A tyrosine sits at the middle of this site, the only aromatic side chain among the target residues there, with a ring to pack against and a hydroxyl that can hydrogen-bond. The target is a PF12961 structural domain protein from Clostridium, and the binder is a helical minibinder of 81 residues. The structures and binding outcomes described here are all computed predictions; none was measured.

Target sequence: MAKVHELKIRPEYMHDIWDGTKTFEVRKDDRGFLTGDYLILREYAQQGTFGNYTGREVKVAVTYILRDSCYVRPGYVVMGIRKVGEKS

Starting binder: SPEEARVDRADDLVIDFLLEFRRLEKTKGSARAIRSLLRKIRSFLKRFEGNPNAALPVKQAREAYSEAEKLLAEAEAREAQ

Here is the predicted structure of the unmutated complex.
């Protein structure tokens, strides 16, 4: 069964996903990401040691997984993503 | 388009079902709460099954329904003790 993962994302990457130019995510593989999973990417503005959620989010489906250590640092995953859900 | 908006809503609903399932699993939710989830998923499948533009969320909802049936059996067993 698919999982829903809630992750922080920096505002500049949120913008690029929103406008469609960024179609992938690179993450530490600490949750066992799989194709068919959903990500809720919540915008988080970091200023030094402090940060705040801006209230913006984007939902994506994981459409592809790349873990091959020939191309990806061990312990990391590259995820192909597609925006889903209603636009707000 | 109204069709695109309806399909976009399909993924939102499935995300909500998946989150509700995990909450019920983690908190050992009641059989009544799990039956409510099953009714929501069944209603979703009646709306979206057969829509080729909703193939992914329909697939996810079918799997969630099957897993929620297993979770219901566990809850019914607990409540019968």
């Amino acid at each position: 069964m698919a999982k829903v993962h809630e992750l922080k994302i920096r505002p500049e990457y949120m913008h690029d996903i929103w406008d469609g130019t960024k179609t992938f995510e690179v993450r530490k593989d600490d949750r066992g990401f799989l194709t068919g999973d959903y990500l809720i990417l919540r915008e988080y503005a970091q200023q030094g040691t402090f940060g705040n959620y801006t209230g913006r989010e984007v939902k994506v489906a994981v459409t592809y997984i790349l873990r091959d250590s020939c191309y990806v640092r061990p312990g990391y995953v590259v995820m192909g993503i597609r925006k889903v859900g209603e636009k707000s | 388009s109204p069709e695109e908006a309806r399909v976009d809503r399909a993924d939102d609903l499935v995300i909500d079902f998946l989150l509700e399932f995990r909450r019920l699993e983690k908190t050992k939710g009641s059989a009544r709460a799990i039956r409510s989830l099953l009714r929501k998923i069944r209603s979703f499948l009646k709306r979206f099954e057969g829509n080729p533009n909703a193939a992914l969320p329909v697939k996810q909802a079918r799997e969630a329904y099957s897993e929620a049936e297993k979770l219901l059996a566990e809850a019914e067993a607990r409540e019968a003790q």

That tyrosine is the target's Tyr38. On one side lies a greasy patch formed by the target's Met1, Ala2, Val4 and Ile40. On the other are charged residues: Lys59, Arg82 and Glu86. Helix 1 of the starting binder covered most of this. Its Ile15 and Leu18 packed on Tyr38 and Val4, Leu19 packed on Val4, Phe21 packed on Met1, and Asp12 formed a salt bridge with Lys59. Helix 3 added Gln60 beside Tyr38, and Ala64 and Glu67 against Met1. This design was the first incumbent.

## Mutant 1: R22Q + E63D

This double mutant ranked higher than the incumbent and replaced it. On helix 1, the binder's Arg22 had only grazed the target's Met1 and Lys3, while Gln22 hydrogen-bonded to the backbone of Val4. Asp63, on helix 3, touched Met1 as lightly as Glu63 had. Removing a positive charge near Lys3 may have helped, though the two mutations were never separated.

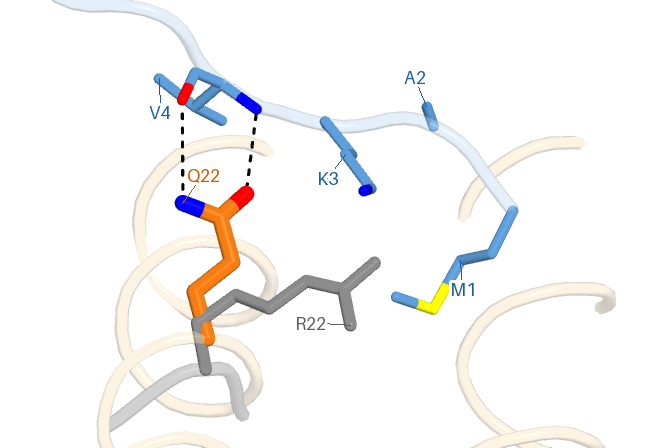
R22Q near the target's Met1, Ala2, Lys3 and Val4, with the old side chain in gray, the new one in orange and the target's residues in blue. The close-ups each come from a single predicted structure, whose polar contacts are dashed; the discussion ignores those that don't recur across predictions.

## Mutant 2: A64Q

With A64Q alone, the design ranked lower, and the incumbent stayed. Position 64 is on helix 3, facing the target's Met1. Both the small alanine and the longer glutamine packed on that methionine, so the contacts don't explain the drop. Perhaps the larger polar side chain was a poorer fit there.

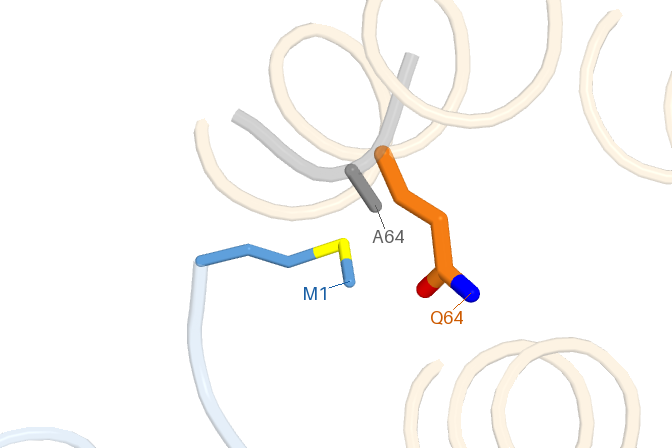
A64Q beside the target's Met1.

## Mutant 3: R9V + F21K + L56R

Here the ranking fell a long way, so nothing was carried forward. On helix 1, Val9 packed on the target's Glu86, which Arg9 had only brushed, but Lys21 lost most of Phe21's packing on Met1. On helix 3, Arg56 put a positive charge close to the target's Arg82. That repulsion is a likely contributor, but three mutations came together and the blame can't be divided.

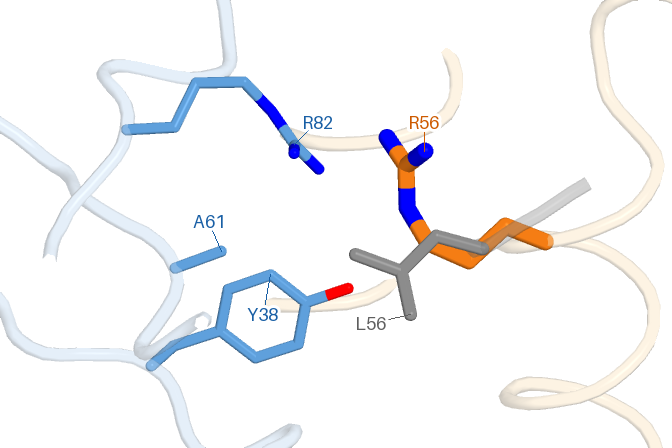
L56R near the target's Tyr38, Ala61 and Arg82.

## Mutant 4: D8N

D8N made essentially no difference to the ranking, and the incumbent was kept. Asp8, near the start of helix 1, packed on the target's Gly85 and Glu86 and formed a salt bridge with Lys87. Asn8 kept the packing and lost the salt bridge. The charge pair with Lys87 was probably worth little in this model.

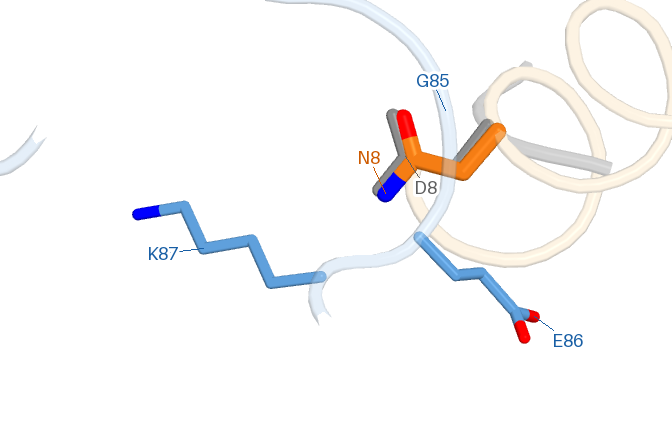
D8N near the target's Gly85, Glu86 and Lys87.

## Mutant 5: I15Q + F21A + L56F

The model put this triple mutant far below the incumbent, which stayed in place. Ile15, mid-helix 1, had packed on the target's Val4, Tyr38 and Lys59; Gln15 kept the first two and lost Lys59. Ala21 still packed on Met1, with much less side chain to do it. Phe56 gained packing on Gly36, Tyr38 and Ala61, and the binder's Asp11 picked up a salt bridge with Arg82. Those gains didn't rescue the design. A polar side chain in a greasy spot is one plausible cost, but it wasn't tested alone.

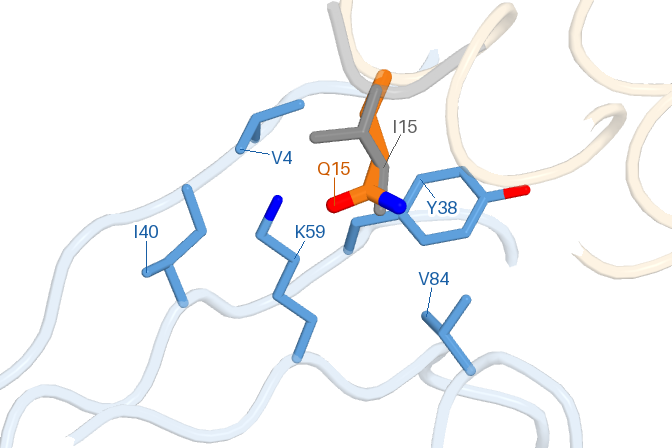
I15Q near the target's Val4, Tyr38, Ile40, Lys59 and Val84.

## Mutant 6: V14S + I15M

This pair was less likely to bind, by the model, and was dropped. Both positions are on helix 1 against Tyr38, and both new side chains kept the contacts of the old ones. The losses were elsewhere: the binder's Leu18 and Ala64 no longer packed on the target's Met1. Serine offers less greasy surface than valine, which may have mattered, but methionine changed at the same time.

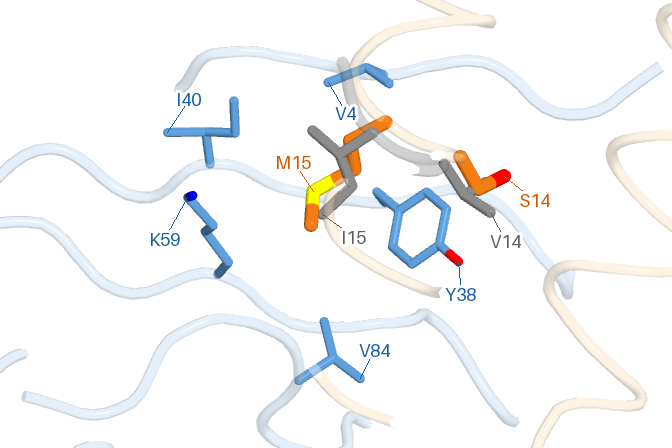
V14S and I15M near the target's Val4, Tyr38, Ile40, Lys59 and Val84.

## Mutant 7: Q22I

Changing only Gln22 to isoleucine sent the ranking down sharply, and the incumbent held. The glutamine, on helix 1, had hydrogen-bonded to the backbone of the target's Val4. Isoleucine can't do that with its side chain, and it found no steady contact of its own. A greasy side chain with nothing to pack on is a reasonable explanation.

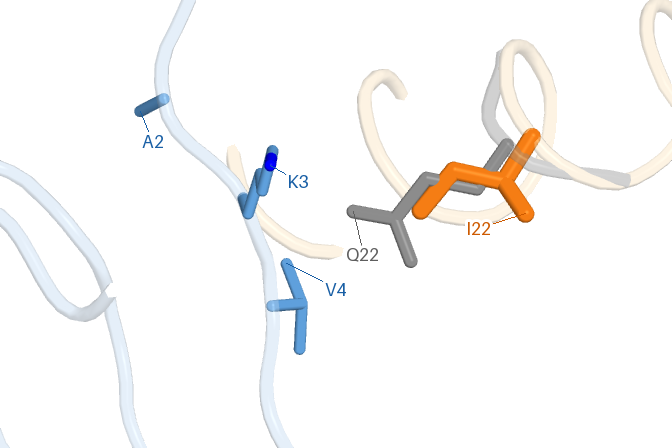
Q22I near the target's Ala2, Lys3 and Val4.

## Mutant 8: Q22E

At the same position, glutamate left the ranking about where it was, so the incumbent remained. Glu22 also lost the hydrogen bond to Val4's backbone and had no steady contact in its place. Losing that bond therefore can't by itself account for the steep fall with isoleucine. What separates the two is polarity, which seems to be what this position needs.

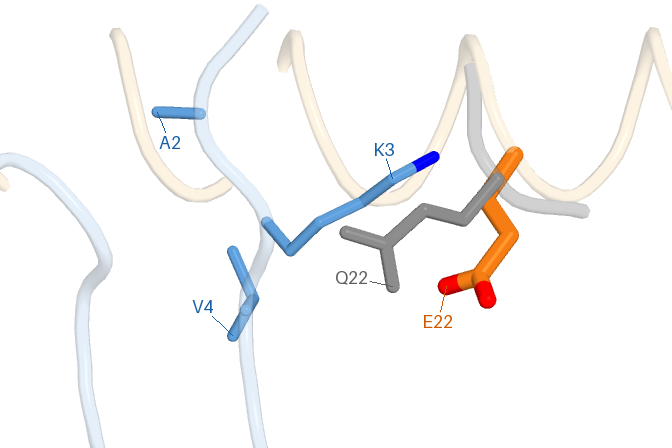
Q22E near the target's Ala2, Lys3 and Val4.

## Mutant 9: D8E + L18Y + L19H

Much less likely to bind, by the model, this triple mutant was rejected. In the incumbent, Leu18 packed on the target's Met1, Ala2, Val4 and Tyr38, and Leu19 packed on Val4. The prediction didn't settle on a reliable placement for the mutant, so its new contacts can't be read. Swapping two core leucines for a bulkier and a more polar residue may have disturbed the packing.

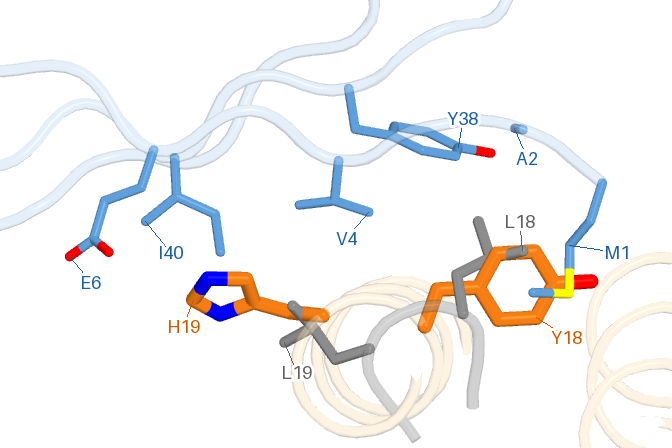
L18Y and L19H near the target's Met1, Ala2, Val4, Glu6, Tyr38 and Ile40.

## Mutant 10: F21Q

F21Q, a single mutation, ranked lower than the incumbent, which was retained. Phe21 had packed on the target's Met1 from helix 1, and Gln21 made only slight contact. The binder's Leu18 and Ala64 also came away from Met1. Met1 probably prefers a large greasy or aromatic partner to a polar chain.

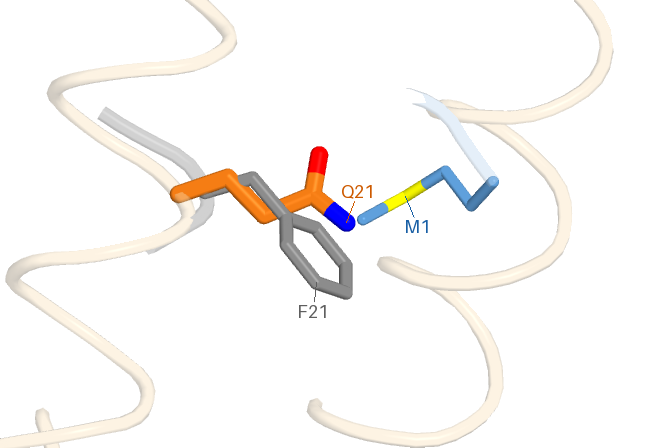
F21Q beside the target's Met1.

## Mutant 11: D11H

This mutant ranked higher and became the incumbent. Asp11, on helix 1, had packed only on the target's Val84. His11 kept that contact, packed on Tyr38 and hydrogen-bonded to it, while the binder's Gln60 also gained a hydrogen bond to Tyr38. An aromatic ring that can also hydrogen-bond is a natural match for a tyrosine, and here the mutation stood alone.

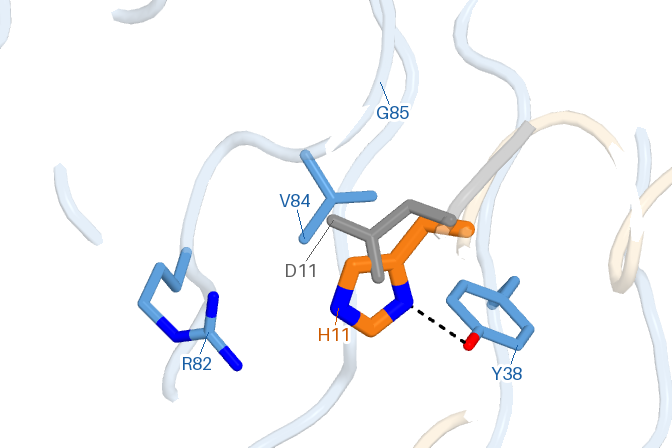
D11H near the target's Tyr38, Arg82, Val84 and Gly85.

## Mutant 12: L18E + L19F + F21M

The result was a steep drop in ranking, and the incumbent stood. All three helix 1 residues had packed on the greasy patch around the target's Met1 and Val4. No trustworthy pose came out for the mutant, so there are no new contacts to compare. A charged glutamate in place of Leu18 is the most obvious mismatch, though not an isolated one.

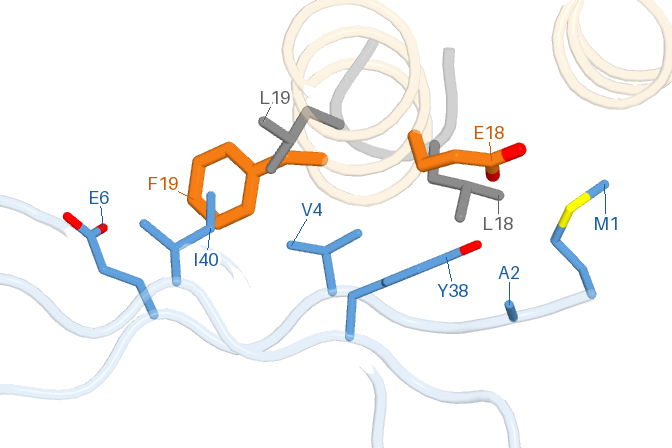
L18E and L19F near the target's Met1, Ala2, Val4, Glu6, Tyr38 and Ile40.

## Mutant 13: L19Y + F21L

Again the ranking fell far, and neither mutation was kept. On paper the contacts looked good: Tyr19 packed on the target's Val4 and Glu6 and hydrogen-bonded to Glu6, while Leu21 still packed on Met1. The contacts don't explain the result. Tyrosine's extra size may have strained the fit at position 19.

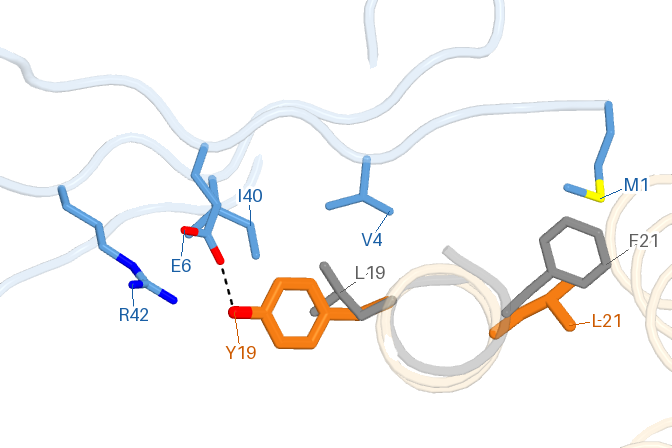
L19Y and F21L near the target's Met1, Val4, Glu6, Ile40 and Arg42.

## Mutant 14: L19Q + A64K

This pair ranked far lower too, leaving the incumbent unchanged. Leu19 had packed on the target's Val4 from helix 1, and Ala64 sat on helix 3. The mutant's placement was too uncertain to read contacts from. Both mutations put polar chains where greasy ones had been, which may have weakened the packing.

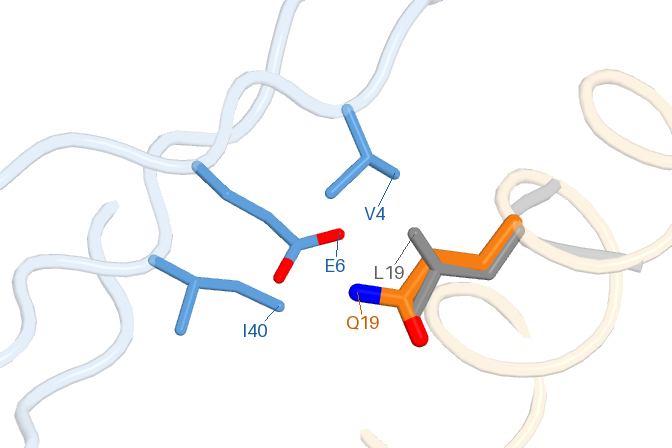
L19Q, laid onto the earlier design's pose, near the target's Val4, Glu6 and Ile40.

## Mutant 15: D12E + L19F + L56F

By the model, this triple mutant was less likely to bind, and it went no further. Asp12, on helix 1, had formed a salt bridge with the target's Lys59 and hydrogen-bonded to the backbone of Glu86. Glu12 lost both, keeping only its packing on Gly85. Phe19 and Phe56 each gained packing, the latter on Gly36, Tyr38 and Ala61. The same charge on a longer side chain apparently didn't suit this spot, if D12E was indeed the cause.

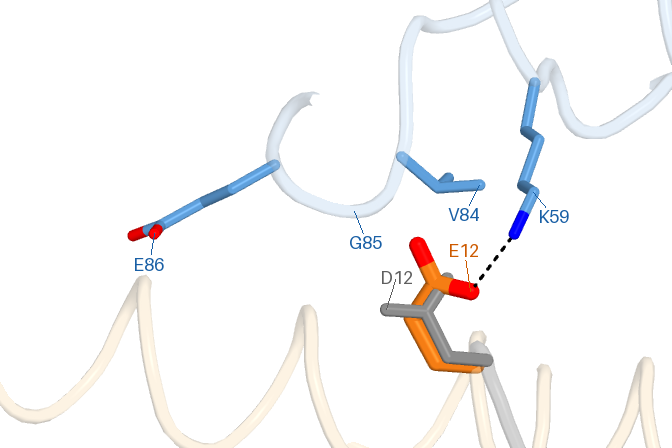
D12E near the target's Lys59, Val84, Gly85 and Glu86.

## Mutant 16: H11R + Q22R

This double mutant ranked lower, so His11 and Gln22 stayed. Arg22 kept the hydrogen bond to Val4's backbone and added a salt bridge with the target's Glu6. Arg11, however, lost His11's contacts with Tyr38 and sat close to Arg82. Repulsion between those like charges is the likeliest cost, although both positions changed.

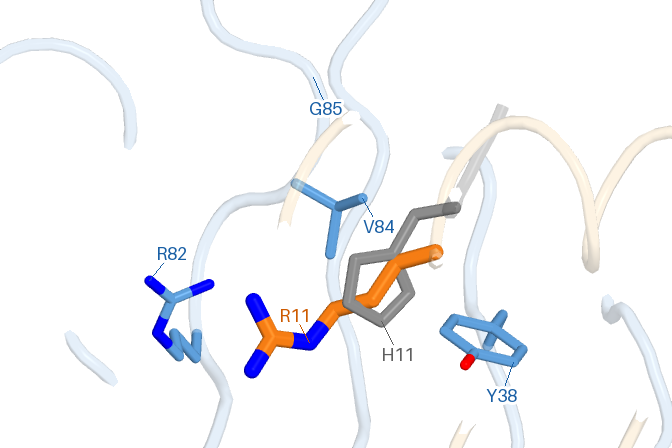
H11R near the target's Tyr38, Arg82, Val84 and Gly85.

## Mutant 17: F21Y + L56E + Q60V

This triple mutant ranked higher and took over as the incumbent. Tyr21 kept the packing on the target's Met1. On helix 3, Glu56 formed a salt bridge with Arg82, which Leu56 had barely reached. Val60 gave up Gln60's hydrogen bonds to Tyr38 and to the backbone of Gly36, touching the site only lightly. The new charge pair is the clearest gain, but the three mutations weren't separated.

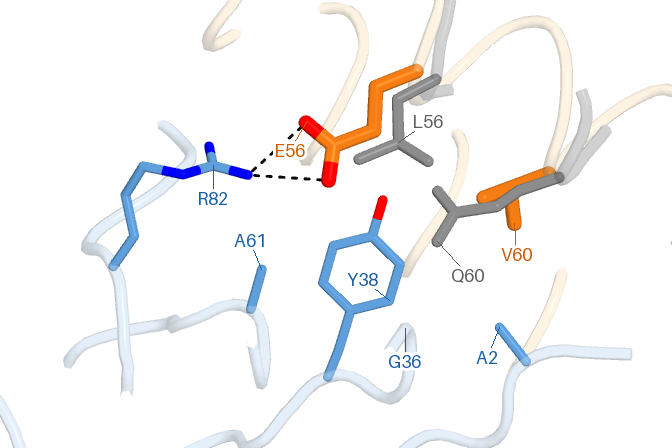
Q60V and L56E near the target's Ala2, Gly36, Tyr38, Ala61 and Arg82.

## The best design, and what this target wants

The last mutant was the best overall and ranked far higher than the starting design. It carries R22Q, E63D, D11H, F21Y, L56E and Q60V.

Best design: SPEEARVDRAHDLVIDFLLEYQRLEKTKGSARAIRSLLRKIRSFLKRFEGNPNAAEPVKVARDAYSEAEKLLAEAEAREAQ

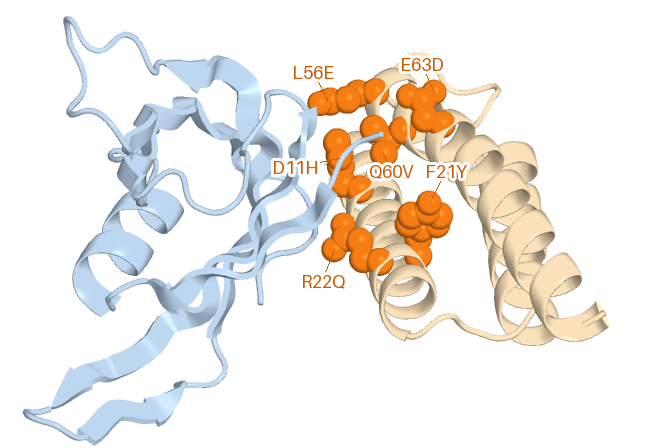
The whole final complex, with the target in pale blue, the binder in pale orange and the side chains that differ from the start as orange spheres.

The predictions favor a greasy stripe along helix 1: Val14, Ile15, Leu18 and Leu19 against the target's Val4 and Tyr38, with an aromatic residue at 21 on Met1. Every replacement tried at 14, 15, 18 or 19 came in a lower-ranked mutant, but always alongside other mutations, so keeping these residues is the cautious choice rather than a proven need. At 21, the single mutation to glutamine does point against a polar chain.

Histidine at 11 has the firmest support, since it improved the ranking alone; arginine there is best avoided so near Arg82. Position 22 favors a polar side chain, with glutamine and glutamate about equal and isoleucine clearly poor. Asp12 pairs with Lys59 and is worth keeping. Asp8 tolerates asparagine.

On helix 3, a negative charge at 56 suits Arg82 and a positive one probably doesn't, though neither was tested alone. Position 64 favors small alanine over glutamine. The hydrogen bonds from Gln60 appear dispensable, at least alongside the other changes that came with Val60.